Scientist: An arginine stands between a leucine and a proline on one strand of our target, an Hsp20/alpha crystallin family protein from Exilibacterium tricleocarpae.

The target sequence is: MMAMTTSLSALMKSLLRLDAESHRGVAWQPLADIYRGENEWLLKVELAGVRAEDLQLRPQGRRLLLRGLRRDQLAPCIHISQSMEIAYNRFERVFDFAFDVEAARIETEYRDGMLYIHLRVGDIR

The starting nanobody is: QVQLVETGGGLVQPGGSLRLSCAASGFTFSDYDMGWARQVPGKGLEWVSYIQILGLKFYQDSVKGRFTISRDNAKSTVYLQMNSLKPEDTAVYYCATRPDWWDPGSEPDSWGQGTQVTVSS

In silico complex, binder last:
Amino acid sequence: MMAMTTSLSALMKSLLRLDAESHRGVAWQPLADIYRGENEWLLKVELAGVRAEDLQLRPQGRRLLLRGLRRDQLAPCIHISQSMEIAYNRFERVFDFAFDVEAARIETEYRDGMLYIHLRVGDIR
Amino acid sequence: QVQLVETGGGLVQPGGSLRLSCAASGFTFSDYDMGWARQVPGKGLEWVSYIQILGLKFYQDSVKGRFTISRDNAKSTVYLQMNSLKPEDTAVYYCATRPDWWDPGSEPDSWGQGTQVTVSS
Repeated sequence: MMAMTTSLSALMKSLLRLDAESHRGVAWQPLADIYRGENEWLLKVELAGVRAEDLQLRPQGRRLLLRGLRRDQLAPCIHISQSMEIAYNRFERVFDFAFDVEAARIETEYRDGMLYIHLRVGDIR
Repeated sequence: QVQLVETGGGLVQPGGSLRLSCAASGFTFSDYDMGWARQVPGKGLEWVSYIQILGLKFYQDSVKGRFTISRDNAKSTVYLQMNSLKPEDTAVYYCATRPDWWDPGSEPDSWGQGTQVTVSS
């Protein structure tokens, strides 16, 4: 184990698909519906084609940061592009709130390309 | 400084269960995604499961429905409950932090020494 740092790090990056698919620019912003209740919020985010391992959700103060990568897995294309509307590669969406998201109770579910985020803000917290 | 210590491995018969634990120290555990990888003889190293700081989970297809990942931030511990174990689950299991490509200087780039799981009659 001790002498595995370089080899293991490269393998870990490969397992997380961070190497050749990663780039610095944000290419698109996911569409989202936002529902508000008395002390709770439901966010519904469309991420068709995004794998769970390629998305990341982080609280930062009053912000909820969603980011990740949608990979274009279309193998060899022998045709000329006729119409190109679907965005791929890095995405980012920031949700701003009037309360400290880091203090909120958050539950998430991801299925069928749809991310559901429940935020509850209350005295119990 | 960063330490990840896996426990809970062992020899178990097919169909049995094991619960792996990973005790973490030297960093703010609640700020990092955590996961389990395994080194399977003949197949190399692969991710088994990981859990994000807000609870999003990933499972390799071969373990879905049988393995459950969880974390306890108060104890700085991540768990892998392995049920219905099969001989092909035999591997060294490693606990690891998941690299954060959006904030690369913030994560500890480390993993533990591993714990052996052997499923054999």

Colleague: Everything we say about structures and binding comes from computation, not measurement. Numbering runs sequentially along each chain, without an antibody scheme. Each round edits the template, the best nanobody so far.

Scientist: What does glutamate in place of Gln52, in CDR2, do?

Colleague: It comes out behind in the prediction. Neither version has a reliable pose, so contacts cannot tell us why.

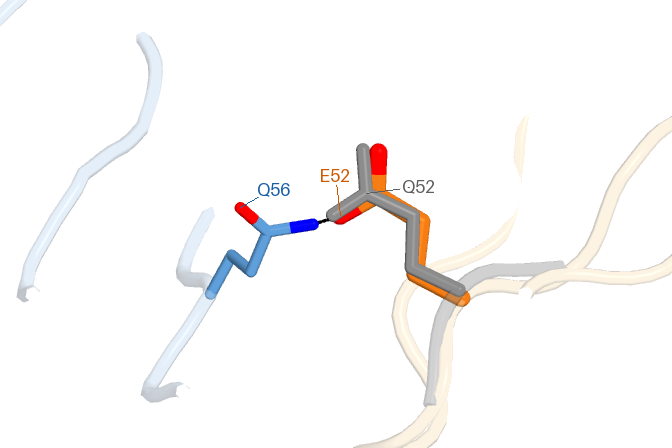
Glutamate (orange) in place of Gln52 (gray) near target Gln56 (blue), with the old binder laid onto the new pose. In every panel, a dashed line is a polar contact in that particular model; some don't hold up in repeat predictions, and the text doesn't count them.

Scientist: And isoleucine in place of Lys57, also in CDR2?

Colleague: Predicted affinity rises, and this becomes the template. A pose now emerges, with isoleucine just grazing target Ala52. So light a contact explains little; removing the lysine's charge may matter more.

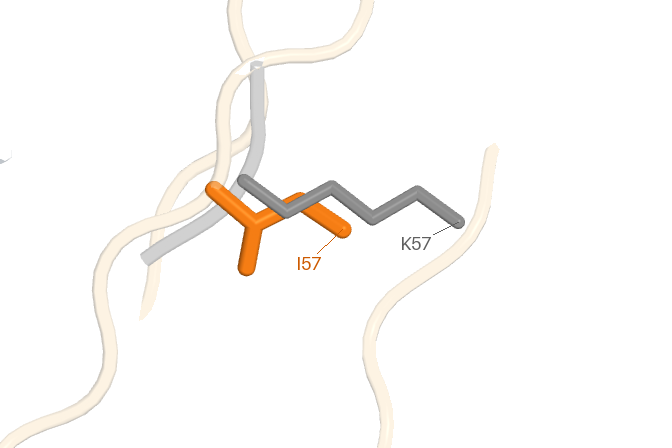
Isoleucine in place of Lys57, with no target residue close enough to draw.

Scientist: Next door, alanine in place of Phe58?

Colleague: That comes out far ahead in the prediction, and we keep it. Phenylalanine rested against target Glu53; alanine fits against both Ala52 and Glu53. Binder Trp47 now reaches Glu53 too, and binder Asp61 forms a salt bridge with target Arg51, though binder Tyr50 loses a backbone hydrogen bond to Glu53. The smaller side chain probably lets this target loop nestle closer.

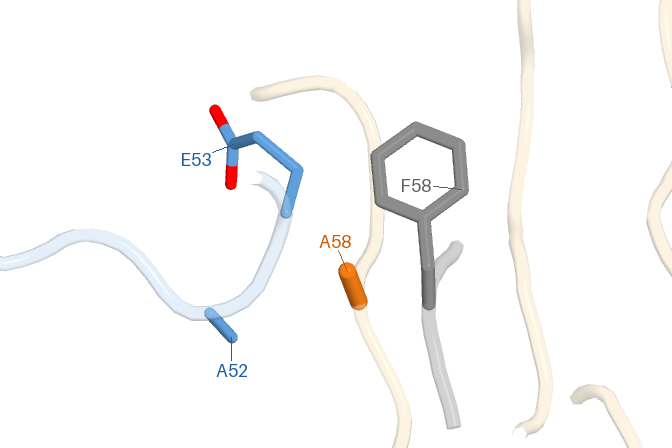
Alanine in place of Phe58, with target Ala52 and Glu53.

Scientist: What about proline in place of Asp100, in CDR3?

Colleague: Predicted affinity holds about level, so the template stays. Proline still lies against target Arg58 but cannot make aspartate's salt bridge, while binder Arg98 gains contact with target Gln56. That charge pair seems dispensable, or its loss is offset.

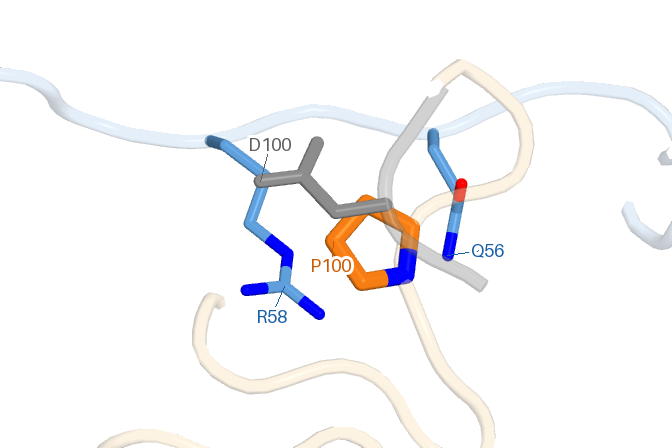
Proline in place of Asp100, with target Gln56 and Arg58.

Scientist: Suppose we combine aspartate in place of Ile53 with tryptophan in place of Asp109?

Colleague: Predicted affinity falls sharply, and no dependable pose remains. Ile53 in CDR2 lay against target Arg58 and Pro59, whereas Asp109 in CDR3 only brushed target Ser9 and Lys13. Charging a nonpolar contact is a plausible cause, but the edits cannot be separated.

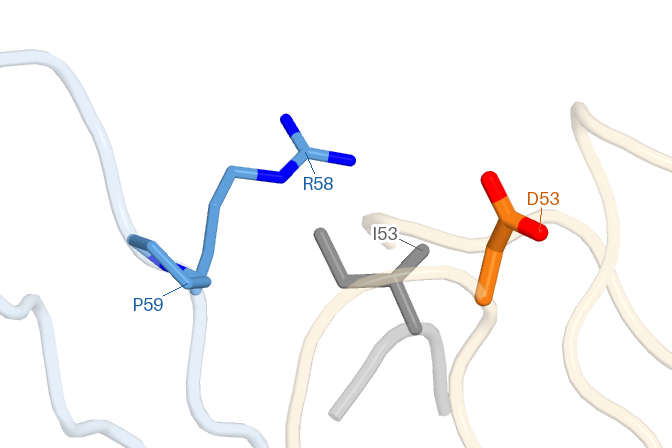
Aspartate in place of Ile53, with target Arg58 and Pro59.

Scientist: How does proline in place of Leu54 fare?

Colleague: It lands far behind in the prediction. This CDR2 leucine sat among target Leu57, Pro59 and Ile106, with a backbone hydrogen bond to Thr108. With proline the pose is uncertain. Its ring restricts the backbone and lacks leucine's reach, which could disturb both kinds of contact.

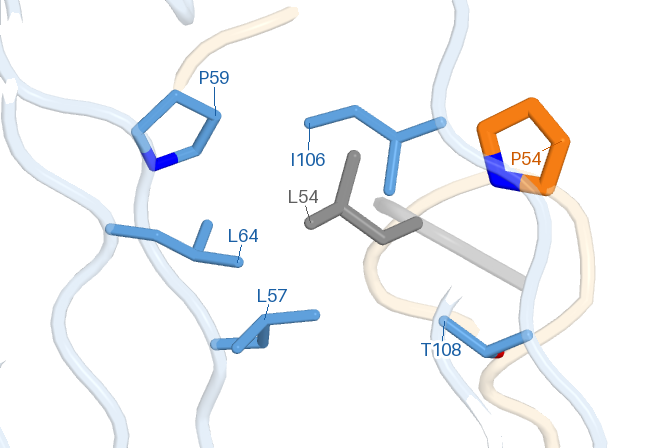
Proline in place of Leu54, with target Leu57, Pro59, Leu64, Ile106 and Thr108.

Scientist: Now phenylalanine in place of Tyr59, together with tyrosine in place of Arg98?

Colleague: The pair comes out ahead in the prediction and enters the template. In CDR2, phenylalanine skims target Glu53, where tyrosine had no lasting contact. In CDR3, Tyr98 gives up arginine's hydrogen bond to the backbone of target Leu55. The pose shifts: binder Asp100 gains a backbone hydrogen bond to target Arg58, and binder Trp101 settles against Arg58 and Leu65, while some contacts near the target's N-terminus go. Better seating of CDR3 may explain the gain, but neither edit can claim it alone.

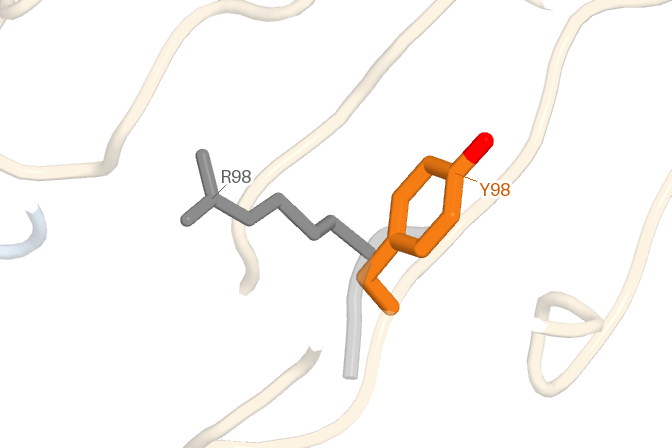
Tyrosine in place of Arg98, with the old binder laid onto the new pose and no target residue close enough to draw.

Scientist: In CDR1, glycine in place of Asp31 and isoleucine in place of Asp33?

Colleague: Predicted affinity falls. Glycine keeps the backbone hydrogen bond to target Arg58, but isoleucine trades a salt bridge with that arginine for a faint touch on target Gln56. The pose shifts, and binder Asp100 loses its backbone bond to Arg58. I suspect the missing salt bridge, though this round cannot isolate it.

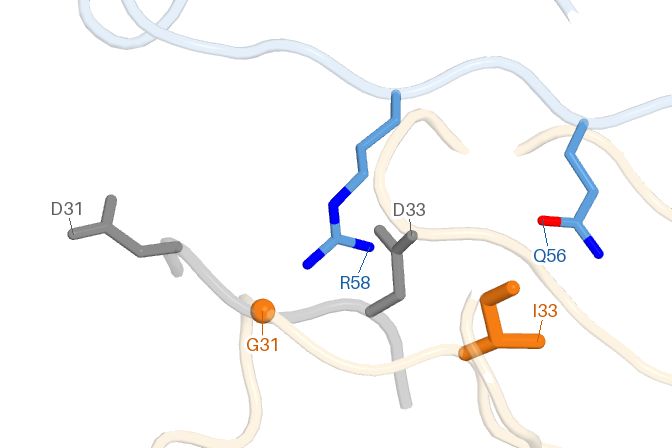
Glycine and isoleucine in place of Asp31 and Asp33, with target Gln56 and Arg58.

Scientist: What happens with tyrosine in place of Leu56, in CDR2?

Colleague: The design drops far behind in the prediction. Leucine nestled against target Leu57, Thr108 and Leu115; tyrosine ends up by target Gly25 in a different pose. That largely nonpolar patch may not accommodate a bigger ring with a hydroxyl.

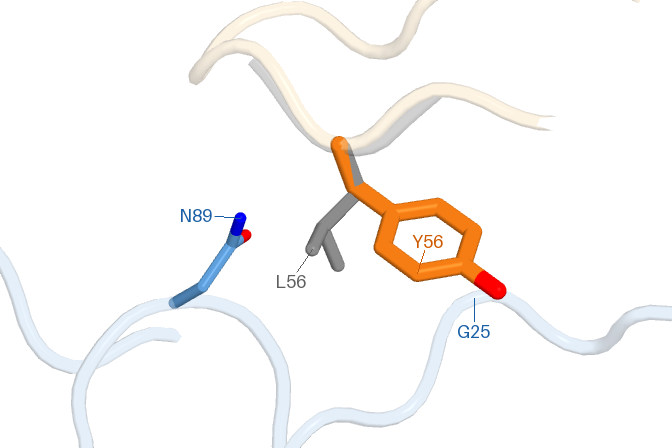
Tyrosine in place of Leu56, with target Gly25 and Asn89 and the old binder laid onto the new pose.

Scientist: And phenylalanine in place of Pro104, in CDR3?

Colleague: It comes out behind in the prediction. Proline leaned on target Glu53, whereas phenylalanine meets target Gln60 and Leu65 in a shifted pose. Binder Leu54 and Asp100 lose contacts with target Arg58, and the new packing apparently does not compensate.

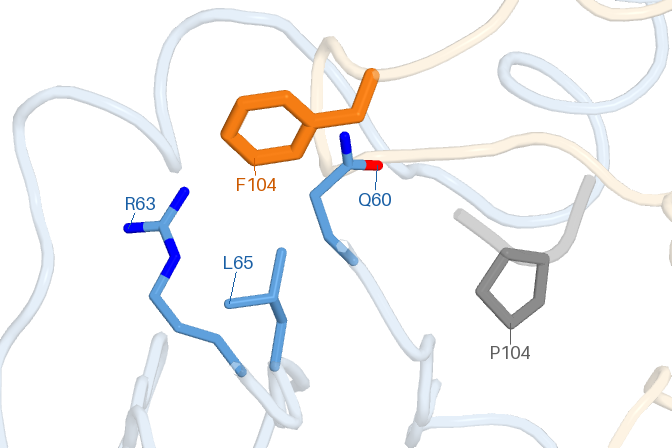
Phenylalanine in place of Pro104, with target Gln60, Arg63 and Leu65 and the old binder laid onto the new pose.

Scientist: Aspartate in place of Glu107, in the same loop?

Colleague: Predicted affinity is essentially unchanged, and the template stands. The charge is the same, and neither side chain holds a persistent contact with the target.

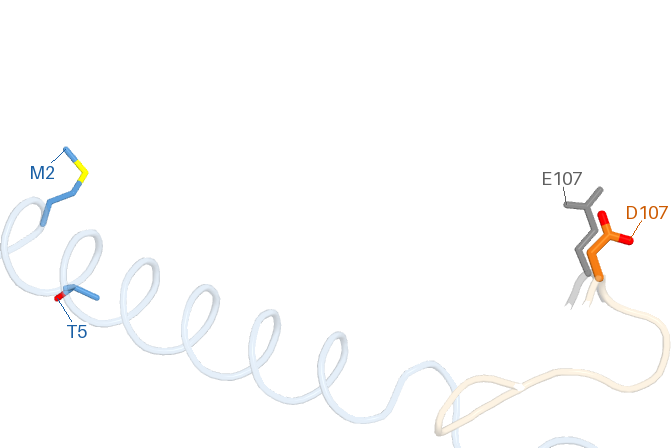
Aspartate in place of Glu107, with target Met2 and Thr5.

Scientist: What does alanine in place of Asp33 do by itself?

Colleague: It lowers predicted affinity. The salt bridge to target Arg58 disappears, and alanine finds no stable partner. Binder Tyr50 regains its bond to the backbone of target Glu53, evidently without making up the difference. This single edit supports a role for the acid.

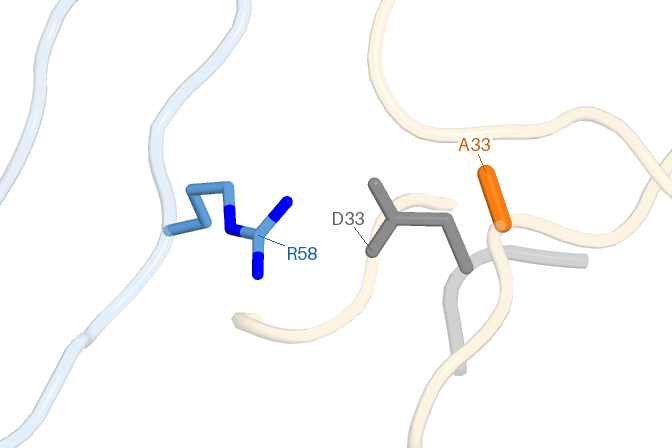
Alanine in place of Asp33, with target Arg58.

Scientist: And phenylalanine in place of Ala58, restoring the original residue?

Colleague: Predicted affinity falls steeply. Alanine's fit against target Ala52 and Glu53 gives way to an unresolved pose. Exchanges in both directions now suggest there is little room here.

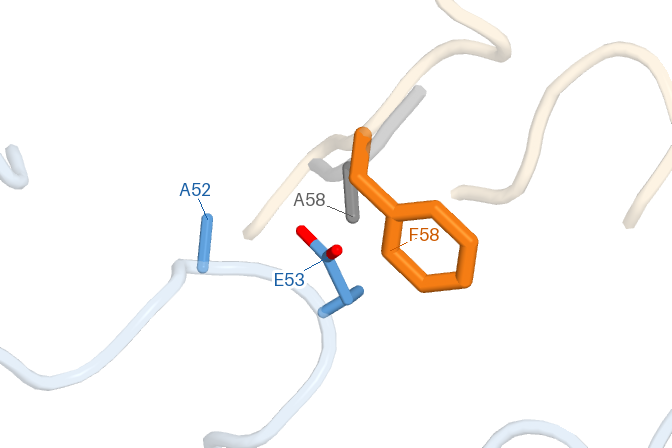
Phenylalanine in place of Ala58, with target Ala52 and Glu53.

Scientist: How about serine in place of Asp33 with leucine in place of Pro104?

Colleague: Together they come out behind in the prediction. Serine loses the salt bridge to target Arg58, and leucine hardly reaches target Glu53, where proline rested. As the pose shifts, binder Asp31 and Asp100 lose their backbone bonds to Arg58, and binder Asp103 loses its salt bridge to target Arg90. Either edit could contribute.

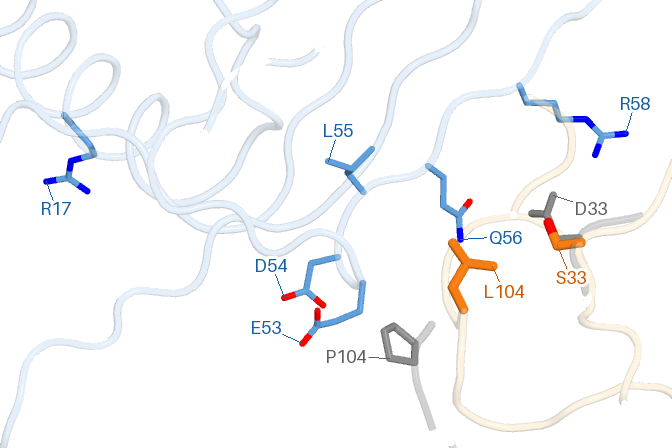
Leucine in place of Pro104 and serine in place of Asp33, with target Arg17, Glu53, Asp54, Leu55, Gln56 and Arg58.

Scientist: What of tryptophan in place of Leu54?

Colleague: The prediction puts it far behind. Leucine fitted against target Leu57, Arg58, Pro59 and Ile106 and made a backbone bond to Thr108; tryptophan yields no trustworthy pose. With proline also disfavored, this spot seems to need leucine's shape, beyond mere hydrophobicity.

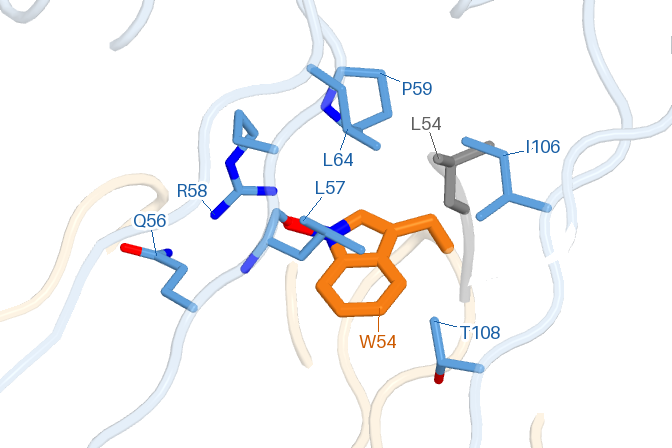
Tryptophan in place of Leu54, with target Gln56, Leu57, Arg58, Pro59, Leu64, Ile106 and Thr108.

Scientist: And aspartate in place of Leu56?

Colleague: There is a large fall in predicted affinity. Leucine's contacts with target Leu57, Thr108 and Leu115 give way to a hydrogen bond with target Asn89 in another pose. Burying a charge is costly, and the tyrosine and aspartate results both suggest this patch prefers a medium-sized nonpolar group.

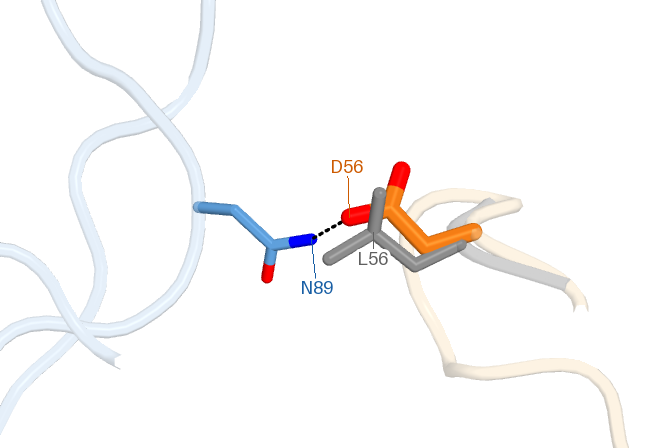
Aspartate in place of Leu56, with target Asn89 and the old binder laid onto the new pose.

Scientist: Which design is best overall?

Colleague: The one carrying Ile57, Ala58, Phe59 and Tyr98. It comes out far ahead of the start in the prediction, with a confidently modelled interface.

Its sequence is: QVQLVETGGGLVQPGGSLRLSCAASGFTFSDYDMGWARQVPGKGLEWVSYIQILGLIAFQDSVKGRFTISRDNAKSTVYLQMNSLKPEDTAVYYCATYPDWWDPGSEPDSWGQGTQVTVSS

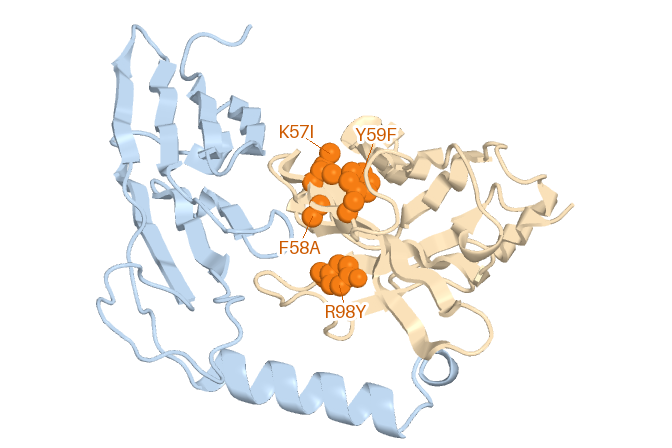
The final complex, with the target pale blue, the binder pale orange and side chains that differ from the start as orange spheres.

Scientist: So what does this target want from a binder?

Colleague: The predictions favor leucines at binder positions 54 and 56, covering the patch around target Leu57, Pro59, Ile106 and Leu115. They favor an acid at binder position 33 facing target Arg58, a small residue at 58 against target Ala52 and Glu53, isoleucine over lysine at 57, and proline at 104.

Binder Gln52, Ile53, Trp101 and Trp102 also line the target's strands, and binder Asp61 and Asp103 pair with target Arg51 and Arg90, though these contacts are not tested individually. Binder positions 100 and 107 tolerate the edits tried. The predictions argue against bulk at binder positions 54, 56 and 58, proline at 54, charge at 56, and removing the acid at 33.